Client: The target is a four helix bundle protein from Croceivirga radicis: MSSQAYSNLPVYQKSLALKDLSAAVAHYFAKDYSNYKLSRTASLRDVIANSLITDTSLIIASIENASNATCSASRARNASQINIIIRNLLSYCNGLEKDGVKEREYLNLLRFELKAFRKSFKVWRKSILK

The starting minibinder is: PTLEEVERAMTELLDNSDDPIERTMLKAVLRAIDNFRNSDDDEDEDLSEEEKEEKLVKKLMPYVRLLAKKQANR

This is the structural model for those sequences.
């Protein structure tokens, strides 16, 4: 099973890139503020950091599950889950900005990556929900 | 600077980076450049290719400066 049919899909490749970048952002901002005086804001950053990691992992799992699914209802559920997660990822970026992170450039990189993922997701969604 | 010059600078920084977080950020910048070249995005159809490239370079320069500064400090 080393060569999965979905591994060559653009949406899958972009989901891996999105996960990698999301994890880097999560680790950077949680680590960057571990020495910060405002421990309450560090708690929010820890929650968002964990959510970035878990939600992008769930995107990948949802693509895999939809790709292996035999019925359209299962494919639709996985596509709907990905759509919700995309919205959540944007909210996490906004939440970090409201919390006053310094390197906002890294959040804009994540938004760029998410935009690229969303484009490929829309194409892929149409193909699996025919 | 041109988009090609930015791409070369980011590639050099990536080759010299041992920090996994920095490496991931640098790869994301390079992917943004690659996405621009492989996709005629749409929202700026009124602009020439040179104008679109210049706009992208302007958006990328803050990332370039930030990443270069952090690497130089280490």
């Amino acid at each position: 099973m080393s060569s999965q049919a979905y591994s060559n899909l653009p949406v899958y490749q972009k989901s891996l890139a999105l996960k990698d970048l999301s994890a880097a952002v999560a680790h950077y901002f949680a680590k960057d503020y571990s020495n910060y005086k405002l421990s309450r804001t560090a708690s929010l950053r820890d929650v968002i950091a964990n959510s970035l990691i878990t939600d992008t992992s769930l995107i990948i799992a949802s693509i895999e599950n939809a790709s292996n699914a035999t019925c359209s209802a299962s494919r639709a559920r996985n596509a709907s889950q990905i759509n919700i997660i995309i919205r959540n990822l944007l909210s996490y970026c906004n939440g970090l900005e409201k919390d006053g992170v310094k390197e906002r450039e890294y959040l804009n990189l994540l938004r760029f990556e998410l935009k690229a993922f969303r484009k490929s997701f829309k194409v892929w969604r149409k193909s699996i929900l025919k | 600077p041109t988009l090609e010059e930015v791409e070369r600078a980011m590639t050099e920084l990536l080759d010299n980076s041992d920090d996994p977080i920095e490496r991931t950020m640098l790869k994301a910048v390079l992917r943004a450049i690659d996405n621009f070249r492989n996709s005629d995005d749409d929202e700026d159809e009124d602009l020439s290719e040179e104008e679109k490239e210049e706009k992208l370079v302007k958006k990328l320069m803050p990332y370039v400066r930030l990443l270069a500064k952090k690497q130089a400090n280490r």

Consultant: All structures and binding changes discussed here are computational predictions, not experimental observations.

Client: What does I21M do? Ile21, in the binder's second helix, rests against the target's His27 and Tyr28.

Consultant: It is predicted to be damaging. Methionine keeps those neighbors and reaches target Ala24, but the binder's Lys70 switches its hydrogen bond from target Tyr28 to Tyr106, and other packing nearby loosens. The compact, branched isoleucine probably fits better.

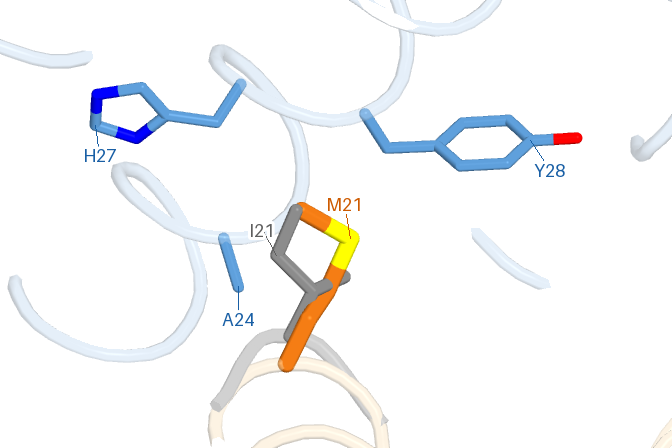
I21M beside target Ala24, His27 and Tyr28, with the old side chain gray, the new one orange and the target's residues blue. Here and below, any dashes link polar atoms that lie close in one sampled model; only those that persist from model to model count as bonds in the text.

Client: And D42E? Asp42 lies in a binder loop and has no lasting contact with the target.

Consultant: That mutation is predicted to be tolerated, with no gain. Glutamate makes no lasting contact either, so keeping the charge while lengthening the chain seems to matter little. The starting design remains the template.

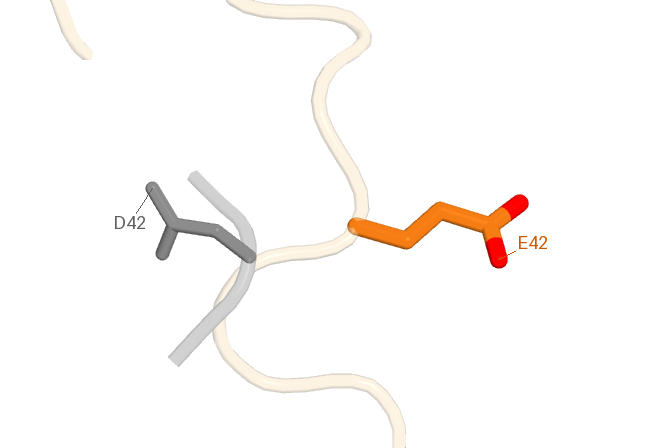
D42E, with the old binder overlaid on the new pose and no target residue near enough to draw.

Client: Suppose Ile21, next to target His27 and Tyr28, is changed by I21Q.

Consultant: The calculation disfavors it. Glutamine meets target Ala24 but leaves both rings, and the binder's Lys70 loses its hydrogen bond to Tyr28. Like methionine, it is flexible and unbranched near the backbone, which may suit this patch less well.

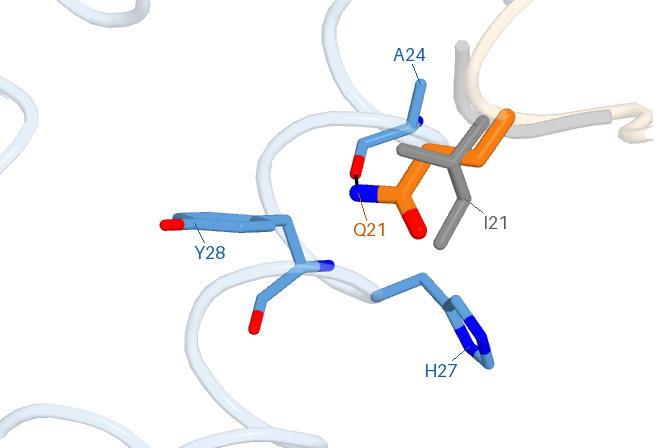
I21Q with target Ala24, His27 and Tyr28.

Client: What about V29F/D41L? Val29 in the second helix contacts target Leu109, while Asp41 in the loop only grazes target Lys119.

Consultant: The pair is predicted to be severely damaging, and no reliable bound arrangement emerges. A phenyl ring might crowd Leu109, or leucine might suit the acidic loop poorly, but the two effects cannot be separated.

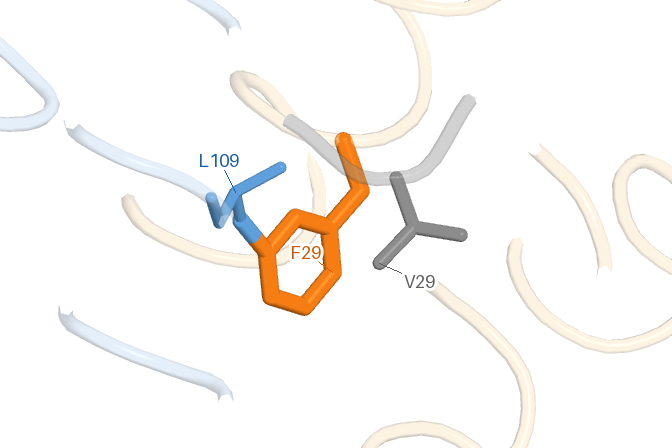
V29F beside target Leu109.

Client: Consider K70N. Lys70, in the third helix, hydrogen bonds to target Tyr28 and lies against Glu103, forming a salt bridge.

Consultant: The calculation finds it neutral, so the template stands. Asparagine keeps none of those interactions, while the binder's Lys59, Pro62 and Tyr63 pick up target Phe112, Glu105 and Tyr106, respectively. Either these compensate or the lysine's bonds contribute little.

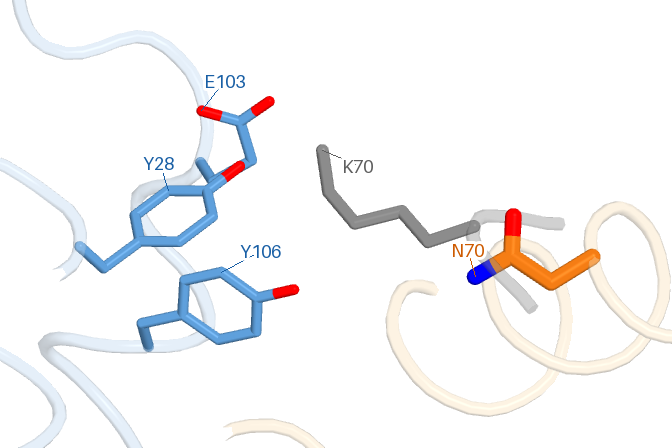
K70N with target Tyr28, Glu103 and Tyr106.

Client: How does N35L fare? Asn35, in the second helix, hydrogen bonds to target Lys14.

Consultant: It is disfavored by the calculation, and the binder's placement becomes uncertain. Leucine's side chain cannot accept a hydrogen bond, so a plausible reason is that Lys14 needs a polar partner.

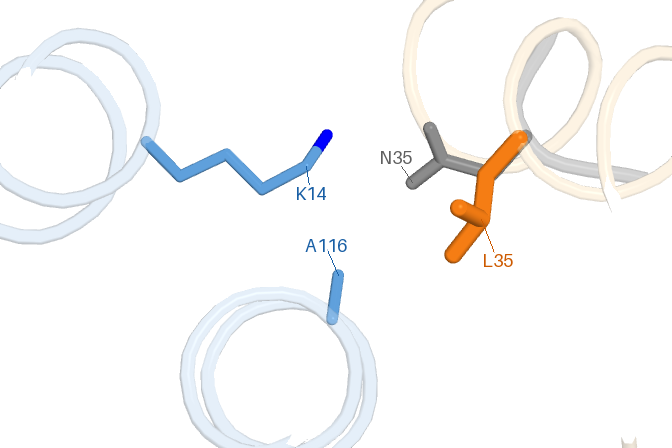
N35L near target Lys14 and Ala116.

Client: What if K70Y replaces the lysine that bonds to target Tyr28 and Glu103?

Consultant: This is predicted to be damaging. Tyrosine finds no stable partner, and the binder's Ile21, Leu66 and Leu67 lose target Tyr28, Glu105 and Tyr106, respectively, despite new contacts at target Phe112. Since asparagine is tolerated, the ring's bulk is a likelier cause than the missing salt bridge.

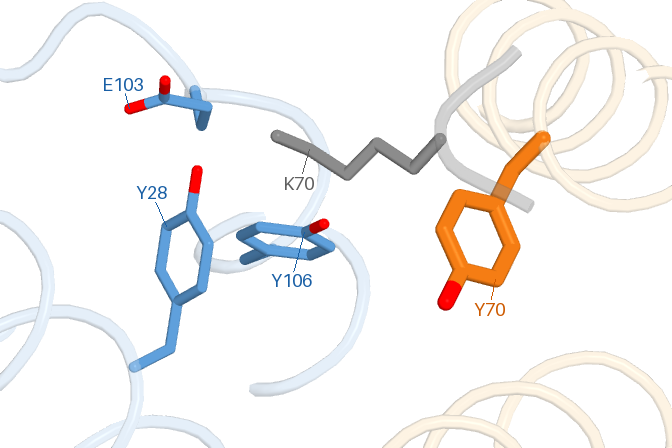
K70Y with target Tyr28, Glu103 and Tyr106.

Client: Take A32V/L66F. Ala32 in the second helix has no regular partner, and Leu66 in the third lies against target Glu103, Glu105 and Tyr106.

Consultant: The calculation strongly favors this variant, which becomes the template. Val32 reaches target Phe112, and Phe66 keeps the leucine's neighbors, although the binder's Leu67 loses Tyr106. Both side chains are larger and may bury more nonpolar surface, but neither can be credited alone.

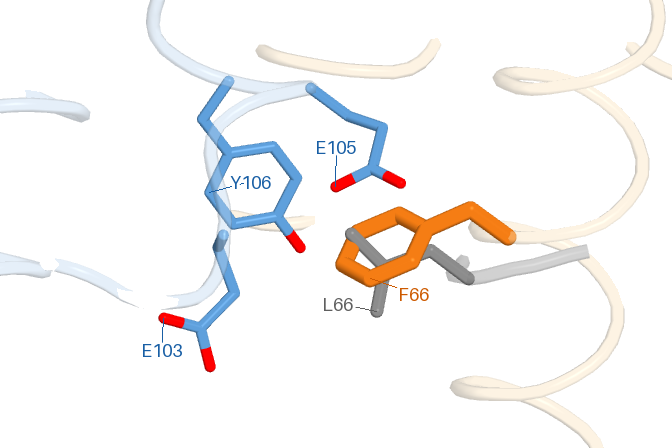
L66F against target Glu103, Glu105 and Tyr106.

Client: And M25Y? Met25, in the second helix, nestles among target Leu21, Ala24, Val25, Tyr106 and Leu109.

Consultant: It is predicted to be highly damaging, leaving no dependable model of the complex. This hydrophobic pocket probably accommodates a slender, bendable chain more easily than a rigid ring with a hydroxyl group.

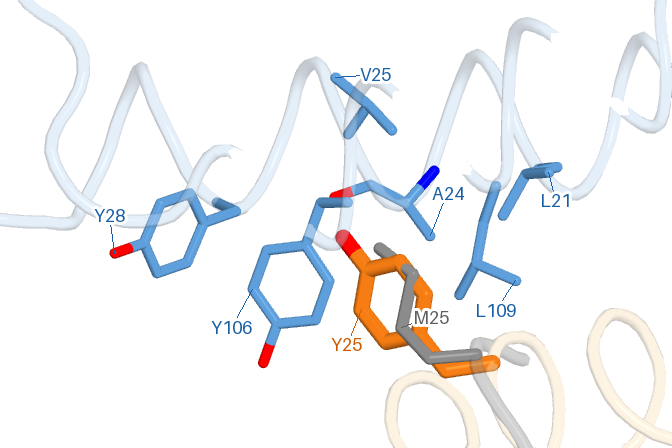
M25Y among target Leu21, Ala24, Val25, Tyr28, Tyr106 and Leu109.

Client: What happens with Y63S? In the template, Tyr63 of the third helix covers target Glu105, Asn108, Leu109 and Phe112.

Consultant: The mutation is predicted to be advantageous and joins the template. Serine hydrogen bonds to the backbone of Glu105 and still touches Leu109. The binder's Leu60 now meets Phe112, and its Leu67 regains target Tyr106. Removing the ring may let this helix settle more snugly, even though position 63 itself covers less.

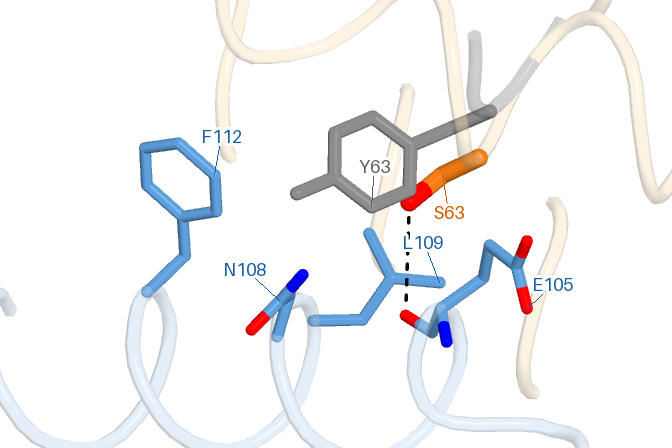
Y63S with target Glu105, Asn108, Leu109 and Phe112.

Client: How about L67F, where the third helix's Leu67 leans on target Tyr106?

Consultant: It is predicted to be tolerated, but brings no benefit and is not kept. Phenylalanine touches both Tyr106 and target Leu109, while the binder's Ser63 loses Leu109 and its Lys70 loses the bond to target Tyr28. The gain and losses may cancel.

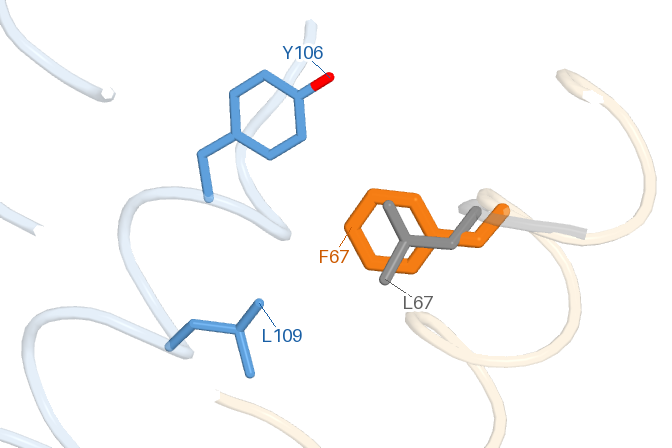
L67F beside target Tyr106 and Leu109.

Client: And L67K, at that same contact with target Tyr106?

Consultant: The calculation strongly disfavors it. Lysine hardly reaches Tyr106, and contacts rearrange along the second helix, where the binder's Ile21 leaves target Tyr28 and its Arg31 loses packing against target Ala17 and Glu113. With leucine and phenylalanine both acceptable, the site appears to need a nonpolar side chain.

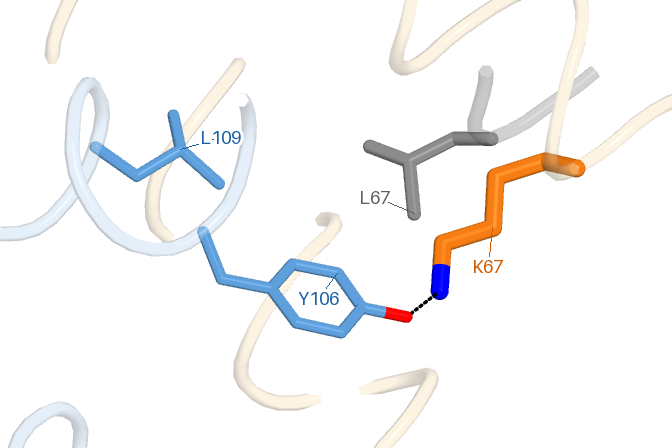
L67K beside target Tyr106 and Leu109.

Client: What does M25Y do now that the template has Ser63? Met25 still sits among target Leu21, Ala24, Val25, Tyr106 and Leu109.

Consultant: It is again predicted to be damaging, though less severely. Tyrosine keeps those neighbors and hydrogen bonds to the backbone of Ala24 and Val25. However, the binder's Ile21 and Lys70 lose target Tyr28, and its Leu67 loses Tyr106. The ring seems to fit only at the expense of surrounding contacts.

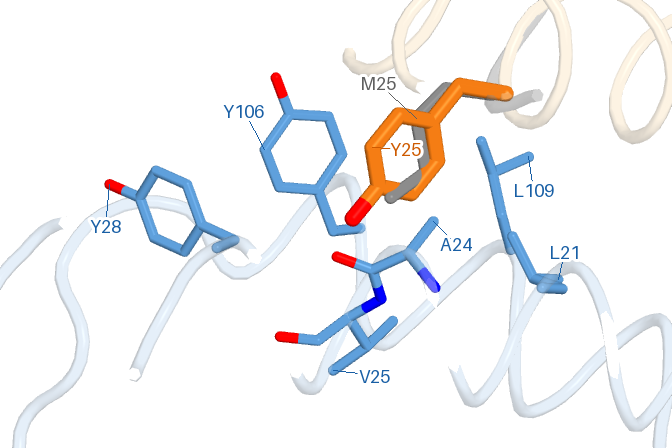
M25Y with target Leu21, Ala24, Val25, Tyr28, Tyr106 and Leu109.

Client: Consider N35D/E43D. Asn35 hydrogen bonds to target Lys14, and Glu43, in the loop, forms a salt bridge with target Lys115.

Consultant: The calculation shows no real change, so neither is adopted. Asp35 makes a salt bridge with Lys14, consistent with that site wanting a polar partner, while the shorter Asp43 falls out of contact.

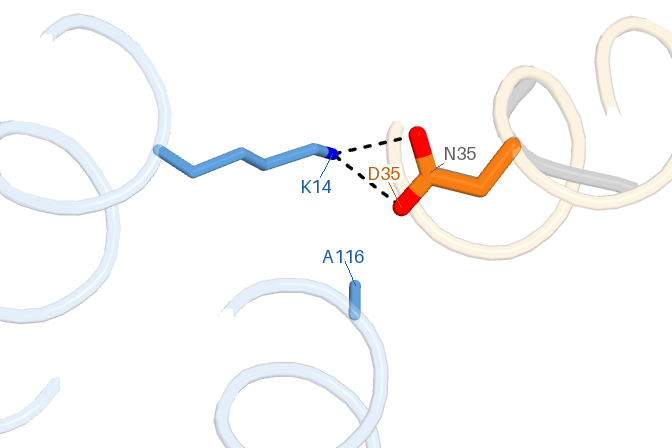
N35D near target Lys14 and Ala116.

Client: And E43D alone, changing only the glutamate paired with target Lys115?

Consultant: This too is predicted to be tolerated, and the template stays. Aspartate just brushes Lys115, so that salt bridge looks dispensable, perhaps because water competes for it. By inference, N35D adds little in the paired variant.

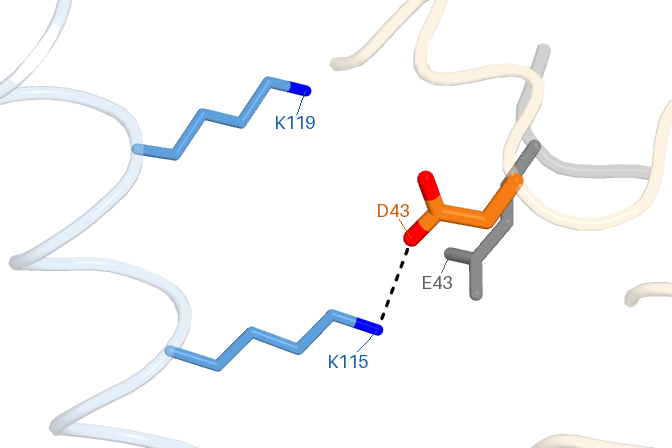
E43D near target Lys115 and Lys119.

Client: What about L60K? Leu60, in the third helix, contacts target Phe112.

Consultant: Here the mutation is predicted to be severely damaging, and the binder has no trustworthy position on the target. A charged group probably sits poorly where leucine shields the aromatic ring, and it may also disturb the binder's own packing.

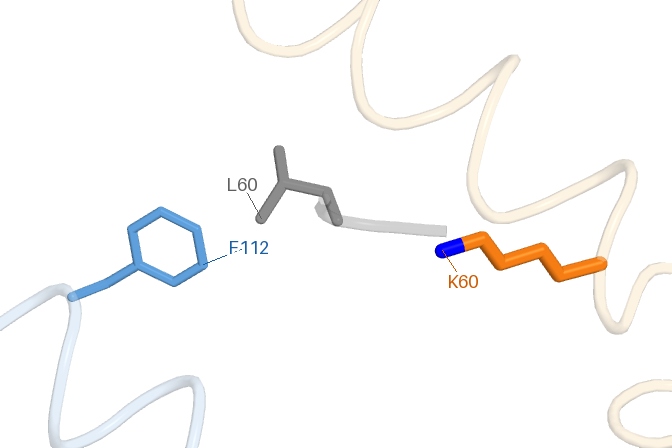
L60K beside target Phe112, with the variant overlaid on the template's pose.

Client: How does L56D/K70E fare? Both are in the third helix, where Leu56 skims target Phe112 and Lys70 hydrogen bonds to target Tyr28.

Consultant: The pair is strongly disfavored by the calculation. Neither acid holds a contact, and the binder shifts, its Met25, Arg31 and Asn35 losing target Leu109, Ala17 and Lys14, respectively. Asp56 puts charge by a nonpolar patch, and Glu70 may be repelled by target Glu103. Either or both could be responsible.

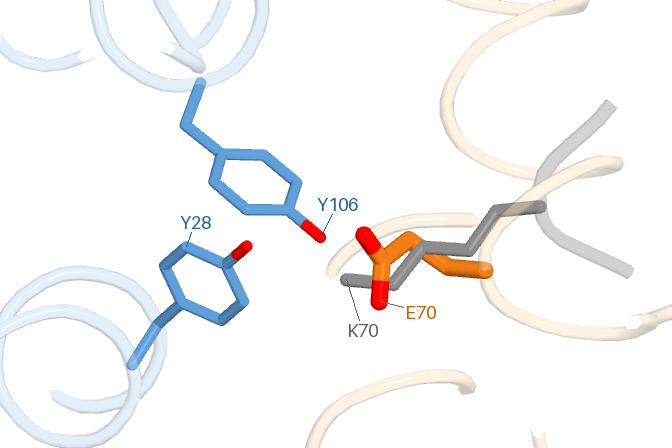
K70E near target Tyr28 and Tyr106.

Client: And F66M? Phe66 lies against target Glu103, Glu105 and Tyr106.

Consultant: It is predicted to be advantageous, and the template takes it on. Methionine keeps the same neighbors, and the binder's Lys70 recovers its packing against Glu103. A flexible chain may fit between the glutamates and tyrosine more easily, though such similar contacts do not fully explain the gain.

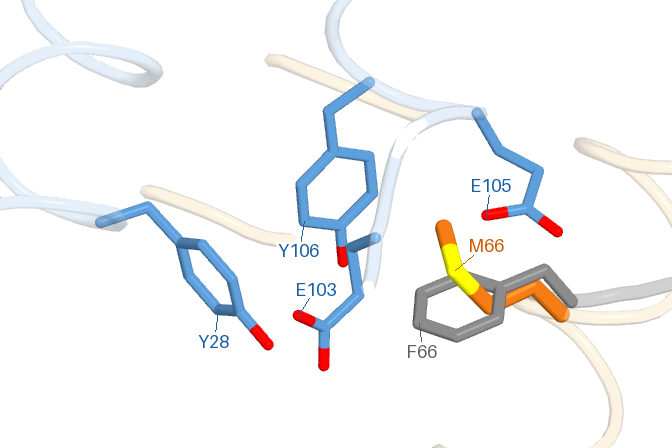
F66M with target Tyr28, Glu103, Glu105 and Tyr106.

Client: Which design comes out best overall?

Consultant: The one carrying A32V/Y63S/L66M. It is predicted to bind far better than the starting design, and its interface is modelled with confidence.

Its sequence is: PTLEEVERAMTELLDNSDDPIERTMLKAVLRVIDNFRNSDDDEDEDLSEEEKEEKLVKKLMPSVRMLAKKQANR

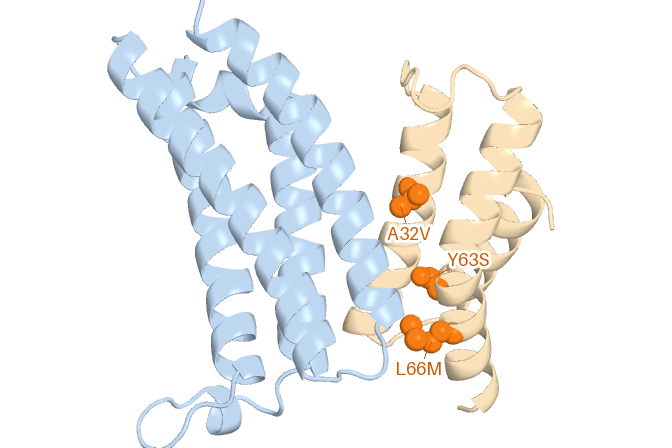
The final complex, with the target pale blue, the binder pale orange and side chains that differ from the start as orange spheres.

Client: So what does this target want from a binder?

Consultant: The predictions favor a largely nonpolar face built from the binder's second and third helices. On the second, Met25 fills the pocket around target Leu21, Ala24, Val25, Tyr106 and Leu109, and branched Ile21 rests on target His27 and Tyr28. Thr24, Ala28 and Val29 flank the pocket, while Val32 reaches target Phe112, although its separate contribution is unknown.

On the third helix, the calculation prefers leucine to lysine at 60, where it joins Leu56 and Lys59 around target Phe112, and accepts leucine or phenylalanine at 67, against target Tyr106. It favors a small serine at 63, bonded to the backbone of target Glu105, and flexible methionine over phenylalanine at 66.

At the rim, position 35 appears to need a polar partner for target Lys14, either asparagine or aspartate. The binder's Arg31 pairs with target Glu113, but is never varied. The salt bridges from its Glu43 and Lys70 can each be lost at little predicted cost.

The predictions argue against lysine at 60 or 67, tyrosine at 25 or 70, methionine or glutamine at 21, leucine at 35, and the pairs V29F/D41L and L56D/K70E. Overall, they favor side chains sized to their sites, with the hydrophobic patches kept free of buried charge.